Tuning an antibody Fv against a MerR family regulator

The target was a MerR family transcriptional regulator from a bacterium of the candidate phyla, although the sequence used may cover only one domain. The binding site lay mostly on loops, taking in the N-terminal stretch, a basic loop further along and the start of a helix. The structures and binding changes described here are a computational model's predictions, and none was observed in an experiment.

Target sequence: MMEKLFYSISEVSEMFEIPAHVLRYWEKEFPFLNPKKNRVGRRIYTEKEIEIVRLIKHLLYDEGYTIDGARKKILRKRGSIQLRLDEEGVARYELKKIKEELKSILKKLEG

Starting antibody: VH: EVQLVESGGGLVQPGKSLKLSCEASGFTSNNDYAHWVRQAPGRGLESVAYIELDSDITKYADAVKGRFTVSRDNAKNLLFLQMNILKSEDTAMYYCARGYNALTYWGQGTMVTVSS VL: DIQMTQSPSSLPASLGDRVTINCQASQDIDDYLNWYQQKPGKAPKLLIYYAAYLADGVPSRFSGSGSGRDSSFTISSLESEDIGSYYCQQLLYWPVTFGPGTKLEIK

Backbone model:
């Protein structure tokens, strides 16, 4: 199946059922969620940002973390700002397994 | 003064390997994307591989999956394409290109010919 | 994969002519459509990105428009240096795909 390379914030909002203003709030609260701007200044989400949003949603909603707790958890897990993704043999399944500790996210920490 | 220069092409027999390099100069950051694009003689442009330069995300065309590997060394401003188990249909000019939502910068290309 | 088509495949034109090349994608690609010029023996050169924006250093006689599945590229007044092949390209989906090209010739 074809893979989209770039997603708008509206598309990400629809994908995760998270309002766009909450995603913008998460961008402010989670420095590693930093969608790049393209040549014309549009904010874009790539696969990297999508995986980060998925993880934030899981920690806040499924695991009940506070914003501060989720930030610290993700930073310790990564060991850096940059999300490390497994590249081994179409390692998408291993990325999905990391996210598999993520179920649906239940708790919302911001207004 | 932004430049991309490919090297490593040549004539090889089917089943052999080649490693292409792309040297970047004049770029101020590595927060964009790199592509390998090929063009068979008299044919159109075809995407081969994609890599985000600030992460480990890579993508490959179906025709090369399992045989080709793209990699980078940002400290040396190098992008690589390791091509294993080469086939005659891999014969093409290979370009490296960089940009966000457009292939803004291109190298001059390096020719790979796979022939018995 | 997204199939890209271009028309015409070959376009003889005279200096000073207005030239239009059309591009169609097999699916909606929003405005993630780029145009490149390729001269014989050279790499492609970016002319237009996001359907309508000129790349740095590209003369204003070049323009583009379109969204969704349909885009067009125009040279308002053809100059001799504009001879070459022109490719549209979508960059929204992997694999990135190019149109088959339009060869522009001076008659």
């Amino acid at each position: 199946m074809m893979e989209k390379l770039f997603y708008s914030i509206s598309e990400v909002s629809e994908m995760f059922e998270i309002p766009a203003h909450v995603l913008r709030y998460w961008e402010k609260e989670f420095p590693f969620l930093n969608p790049k701007k393209n040549r014309v200044g549009r904010r874009i989400y790539t696969e990297k940002e999508i995986e980060i949003v998925r993880l934030i949603k899981h920690l806040l909603y499924d695991e009940g973390y506070t914003i501060d707790g989720a930030r610290k958890k993700i930073l310790r897990k990564r060991g850096s700002i940059q999300l490390r993704l497994d590249e081994e043999g179409v390692a998408r399944y291993e990325l999905k397994k990391i996210k598999e500790e993520l179920k649906s996210i239940l708790k919302k920490l911001e207004g | 003064e932004v430049q991309l220069v490919e090297s490593g092409g040549g004539l090889v027999q089917p089943g052999k390997s080649l490693k292409l390099s792309c040297e970047a100069s004049g770029f101020t950051s590595n927060n964009d994307y790199a592509h390998w694009v090929r063009q068979a003689p008299g044919r159109g442009l075809e995407s081969v591989a994609y890599i985000e330069l600030d992460s480990d995300i890579t993508k490959y065309a179906d025709a090369v999956k399992g045989r080709f590997t793209v990699s980078r060394d940002n400290a040396k401003n190098l992008l690589f394409l390791q091509m294993n188990i080469l086939k005659s249909e891999d014969t093409a000019m290979y370009y490296c290109a960089r940009g966000y939502n457009a292939l803004t910068y291109w190298g001059q290309g390096t020719m790979v010919t796979v022939s018995s | 994969d997204i199939q890209m088509t271009q028309s015409p495949s070959s376009l003889p034109a005279s200096l000073g002519d207005r030239v239009t090349i059309n591009c169609q994608a097999s699916q909606d690609i929003d405005d993630y459509l780029n145009w490149y010029q390729q001269k014989p023996g050279k790499a492609p050169k970016l002319l237009i990105y996001y359907a309508a924006y000129l790349a740095d250093g590209v003369p204003s006689r070049f323009s583009g428009s379109g969204s969704g599945r349909d885009s067009s590229f125009t040279i308002s007044s053809l100059e001799s240096e504009d001879i070459g092949s022109y490719y549209c390209q979508q960059l929204l989906y992997w694999p990135v795909t190019f149109g088959p090209g339009t060869k522009l010739e001076i008659k």

Antibody residues carry H: for the heavy chain or L: for the light chain, and are numbered sequentially along each chain. Residues without a prefix belong to the target.

In the starting model, the light chain's CDR-L3 ran alongside target residues M2 to F6, making backbone hydrogen bonds to E3 and L5. CDR-L2 and the adjoining framework met N38, R39 and V40. On the heavy chain, CDR-H2 faced T46, E47 and K48, while CDR-H1 and CDR-H3 both reached K36. A script chose the mutations, and each round was built on the best design so far and compared with it.

Round 1. The L:Y93→G variant was predicted to bind far less tightly than the starting design. The tyrosine, in CDR-L3, had rested against M2 and K4, between the residues that hydrogen-bonded to the target's backbone. Glycine removes the side chain and makes a loop more flexible, and either effect could have unsettled this stretch. The mutant could not be placed on the target with confidence, so the cause remained uncertain, and the mutation was dropped.

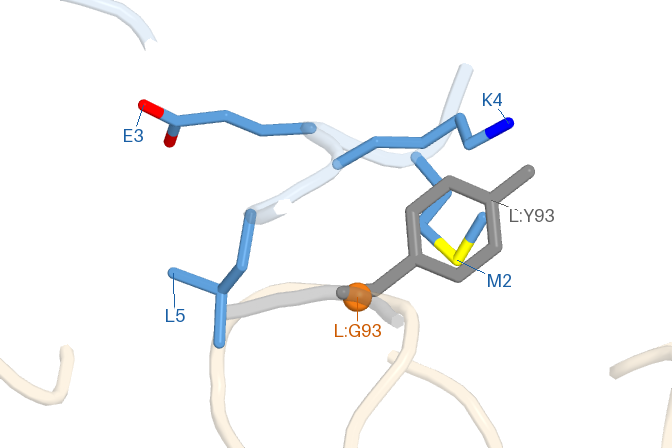
L:Y93→G near M2, E3, K4 and L5, with the old side chain in gray, the new residue in orange and the target's residues in blue. The close-ups each come from a single predicted structure, whose polar contacts are dashed; the text follows the consensus of the predictions, so the two can differ.

Round 2. With L:Y49→W, predicted binding was flat. This framework position beside CDR-L2 leaned on R39 with either side chain. Aromatic rings make good partners for arginine's flat, charged end, and the larger ring apparently added little to what tyrosine already supplied. The starting design stayed in place.

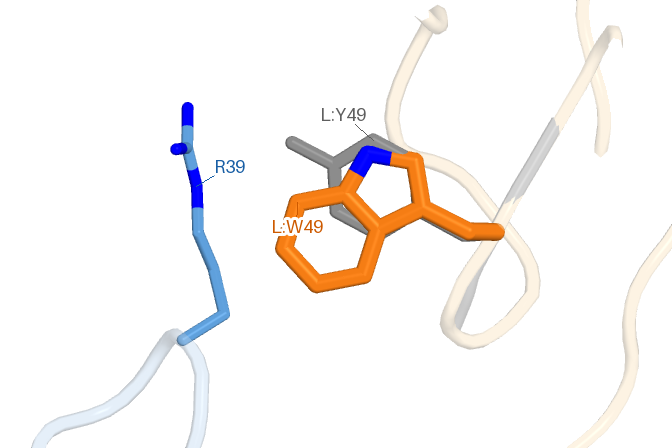
L:Y49→W beside R39, with the old binder overlaid on the new pose.

Round 3. Given H:E52→I, affinity was expected to increase. The CDR-H2 glutamate had hydrogen-bonded to T46, whereas isoleucine lay against K48, and the antibody settled into a different position. H:N31 gained a backbone hydrogen bond to K36, H:Y33 bonded to the backbone of L5, and H:Y100 reached F6. In exchange, H:D54 lost its salt bridge to K36, and H:K59 and L:W94 let go of L5. Lysine has a long hydrocarbon stem, and covering it with a nonpolar group may have been worth more than holding a charged glutamate in the interface, though the repositioning could also account for the gain. This became the best design so far.

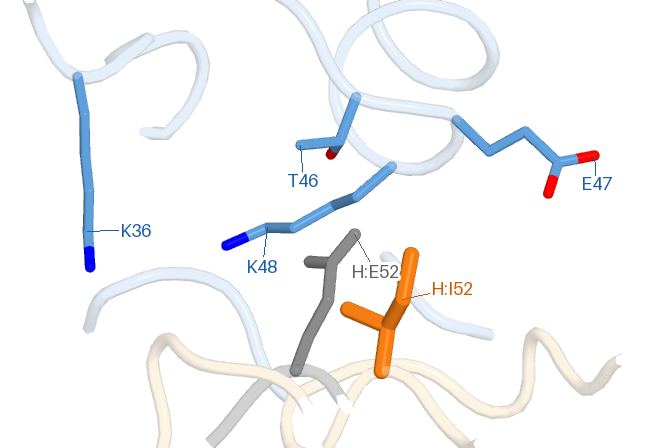
H:E52→I among K36, T46, E47 and K48.

Round 4. H:Y33→G came out as affinity-neutral in the model. The CDR-H1 tyrosine had touched L5, F6 and T46 besides bonding to the L5 backbone, and glycine kept no lasting hold on the target. L:L91 and L:V96 also lost touch with L5. However, H:S55 now met K48, H:K59 returned to L5 and H:Y100 reached I44. Those gains may have offset the losses, or the tyrosine may have contributed less than its contacts suggested. The mutation was not kept.

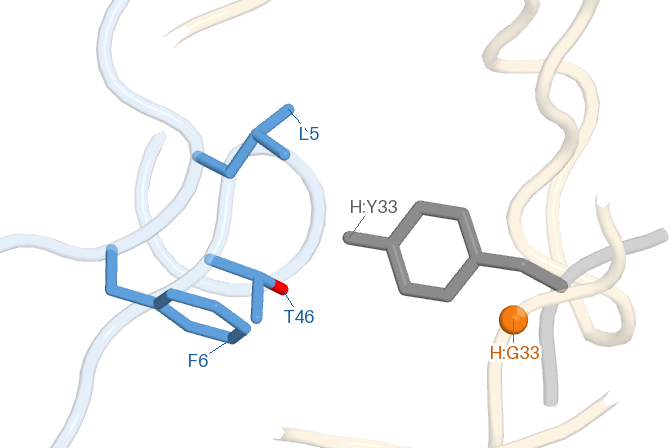
H:Y33→G next to L5, F6 and T46.

Round 5. The H:Y100→W + L:L91→I variant was predicted to bind more tightly than the best design so far. In CDR-H3, tryptophan touched F6, K36 and T46, as tyrosine had. In CDR-L3, isoleucine only grazed L5 and F6, which leucine had pressed against. Elsewhere, H:S55 picked up K48 and H:N101 picked up F6. Tryptophan's broader ring could cover more of the phenylalanine and the lysine stem, while isoleucine might have eased crowding, but the credit could not be divided between them. Both mutations were carried forward.

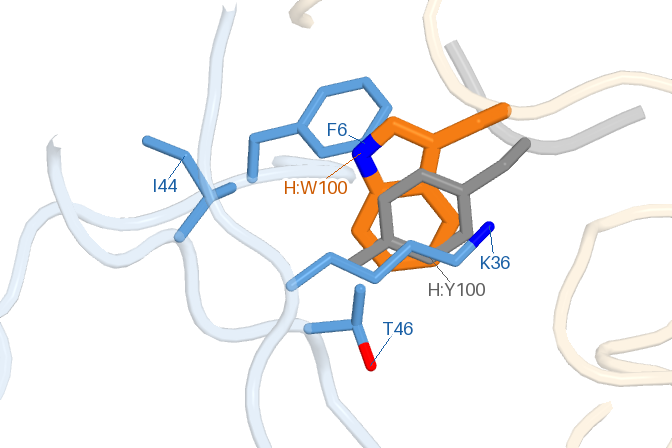
H:Y100→W with F6, K36, I44 and T46.

Round 6. For H:S55→E, predicted binding went down. The CDR-H2 serine had simply touched K48, and glutamate kept that contact while adding salt bridges to K48 and R78. L:W94 also regained L5. Against this, H:N31 lost its hydrogen bond to K36, H:Y33 came off L5 and H:D54 no longer nestled against K48. Exposed salt bridges often pay poorly because water already satisfies the charges, and a new acid next to H:D54 may have disturbed the existing fit. Serine stayed.

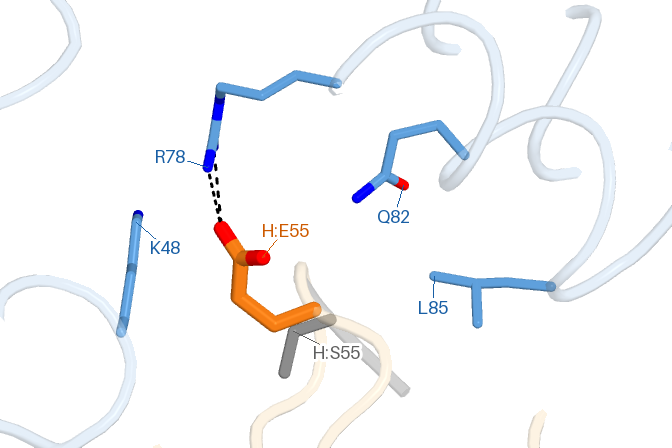
H:S55→E with K48, R78, Q82 and L85, the old binder superimposed on the new pose.

Round 7. With H:Y33→H, the model expected affinity to rise. Histidine retained the contact with F6 but gave up tyrosine's reach to L5 and T46, including the hydrogen bond. Around it, H:K59 and L:W94 closed onto L5 and L:I91 settled against F6, while H:K59 eased away from E3, H:N101 from F6 and L:V96 from L5. Since glycine here had been neutral, removing bulk was probably not the whole story. A smaller ring may have held on to F6 while leaving its neighbors room to fit. This variant became the best design so far.

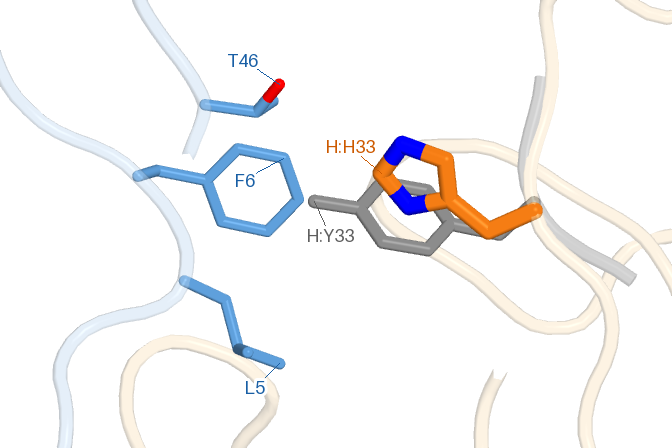
H:Y33→H beside L5, F6 and T46.

Round 8. L:Y32→S + L:I91→F was computed to be strongly affinity-reducing. The CDR-L1 tyrosine had sat against F6, and serine made no consistent contact with the target. Phenylalanine at L:91 touched F6 as isoleucine had, but L:L92 lost F6 and L:Y50 lost R39. Both mutations altered the surroundings of the same target ring, one removing bulk and one adding it, so this round alone could not apportion the loss. The pair was discarded.

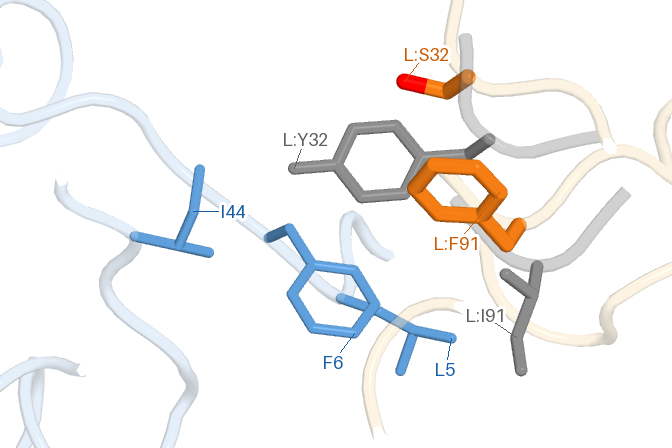
L:Y32→S + L:I91→F around L5, F6 and I44.

Round 9. The L:I91→F variant was predicted to bind less tightly than the best design so far. The new ring again reached F6, and L:L92 again lost contact with it, suggesting that phenylalanine was too bulky for this spot. The drop was smaller than in round 8, which implied that losing L:Y32 had carried a cost of its own, at least alongside L:F91. Isoleucine was retained.

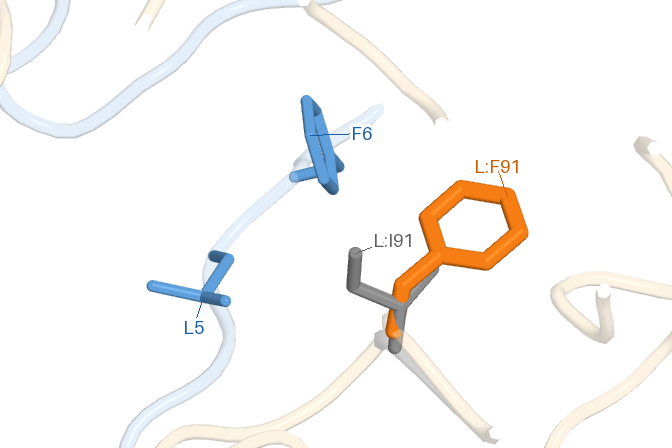
L:I91→F next to L5 and F6.

Round 10. H:I57→V left predicted binding level. In CDR-H2, isoleucine had spanned E47 and K48, while valine, one carbon shorter, reached only E47. The missing contact seemed to matter little, perhaps because H:I52, H:D54 and H:S55 already surrounded the lysine. The best design so far was unchanged.

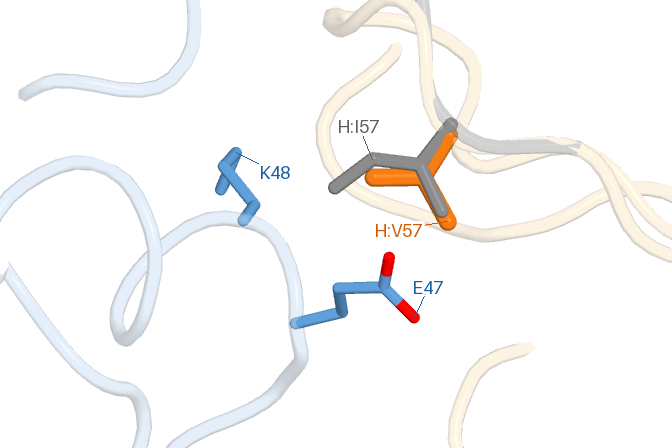
H:I57→V by E47 and K48, with the old binder laid over the new pose.

Round 11. In the case of L:Y50→T + L:Y93→Q, affinity was expected to stay put. The CDR-L2 tyrosine had hydrogen-bonded to N38 and touched both N38 and R39, none of which threonine maintained. Glutamine at L:93 stayed on K4 and exchanged M2 for E3. H:N101 regained F6, while L:L92 lost F6 and L:W94 lost L5. Unless the mutations offset each other, neither tyrosine was essential. Set beside round 1, this suggested that L:93 needed a side chain, for contact or to steady the loop, but not necessarily a ring. Neither mutation was adopted.

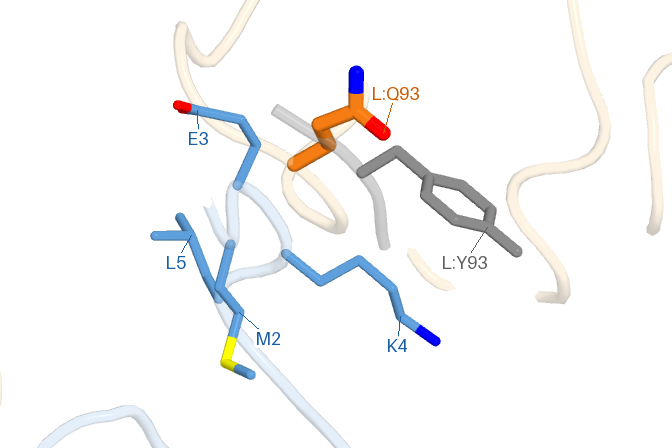
L:Y93→Q alongside M2, E3, K4 and L5.

Round 12. The model classed H:I52→R + L:Y53→N as strongly affinity-reducing. Arginine hydrogen-bonded to T46 and still touched K48, but it brought a positive charge close to that lysine. Asparagine in CDR-L2 stayed against R39 and added a hydrogen bond to it. H:W100 gained T46 and H:N101 gained F6, while contact slackened between H:N31 and K36, H:H33 and F6, and H:Y50 and L5. Charge repulsion was a plausible cause, although losing the ring beside R39 could also have contributed. Both mutations were left behind.

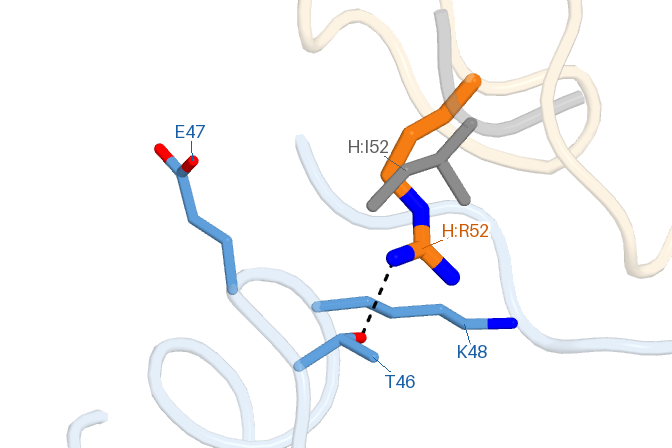
H:I52→R near T46, E47 and K48.

Round 13. The L:Y53→F + L:L92→F variant was predicted to bind about as tightly as the best design so far. Phenylalanine at L:53 lay against R39 as tyrosine had, so the hydroxyl looked dispensable. At L:92, phenylalanine lost F6 but kept K4 and the backbone hydrogen bond to L5, which does not rely on a particular side chain. That hinted that the lost L:L92 contact in round 9 had been a sign of crowding more than the cause of the drop. The pair was not carried forward.

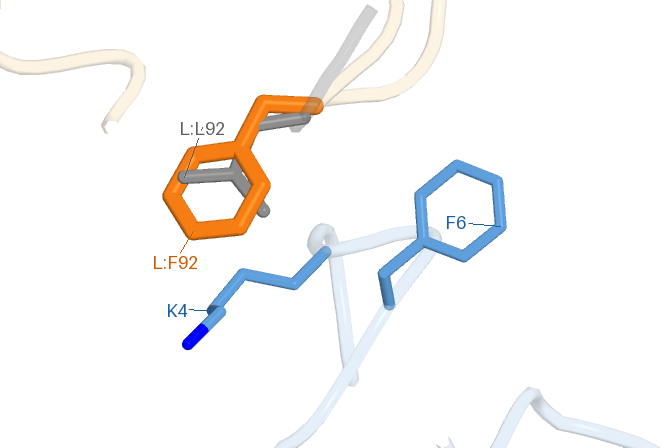
L:L92→F beside K4 and F6.

Round 14. With H:I52→F + L:Y50→S, computed binding held steady. Phenylalanine covered T46 as well as K48, while H:H33 slipped off F6. Serine, like threonine earlier, gave up the contacts of L:Y50 with N38 and R39. Compensation between the mutations could not be excluded, but the result fitted the idea that H:52 suited nonpolar side chains and that L:Y50 contributed little. The best design so far stood.

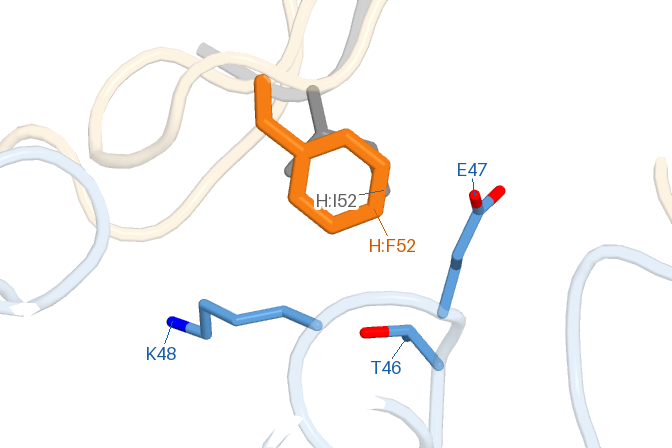
H:I52→F with T46, E47 and K48.

Round 15. Following L:W94→Y, affinity was expected to remain about the same. Tyrosine preserved both the backbone hydrogen bond to E3 and the contact with L5, and H:K59 moved back against E3. Either aromatic side chain seemed able to fill this role in CDR-L3, and tryptophan stayed.

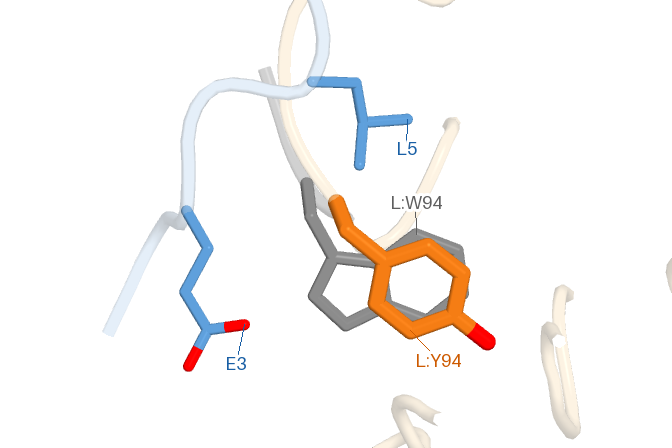
L:W94→Y next to E3 and L5.

The best design overall came from round 7 and carried H:Y33→H + H:E52→I + H:Y100→W + L:L91→I. It was predicted to bind far better than the starting antibody, and its interface was modelled with confidence.

Final antibody: VH: EVQLVESGGGLVQPGKSLKLSCEASGFTSNNDHAHWVRQAPGRGLESVAYIILDSDITKYADAVKGRFTVSRDNAKNLLFLQMNILKSEDTAMYYCARGWNALTYWGQGTMVTVSS VL: DIQMTQSPSSLPASLGDRVTINCQASQDIDDYLNWYQQKPGKAPKLLIYYAAYLADGVPSRFSGSGSGRDSSFTISSLESEDIGSYYCQQILYWPVTFGPGTKLEIK

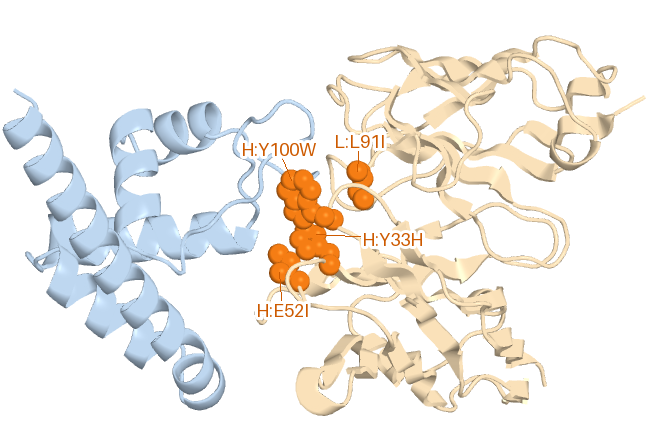
The whole final complex, with the target in pale blue, the antibody in pale orange and the side chains that differ from the start as orange spheres.

Taken together, the predictions favored a close, uncrowded fit around the target's F6. That meant a small ring at H:33, a tyrosine at L:32, and tryptophan at H:100 together with isoleucine at L:91. Next to this cluster, L:92 and L:94 held the target's N-terminal backbone and tolerated the aromatic replacements tried, while L:93 accepted tyrosine or glutamine. Near K48, the model preferred a nonpolar residue at H:52 and serine over glutamate at H:55. The salt bridges from H:D54 to K48 and from H:K59 to E3 and E47 were present in the final model, but those positions were never varied. The edge facing N38 and R39 looked more forgiving, accepting other rings at L:49 and L:53 and small residues at L:50.

The predictions argued against glycine at L:93, a bulky ring at L:91 and an extra acid at H:55. On the less direct evidence of paired mutations, they also argued against removing the L:32 ring or placing a positive charge beside K48. New hydrogen bonds and salt bridges did not guarantee better predicted binding, and the fit of the surrounding residues appeared to count for more.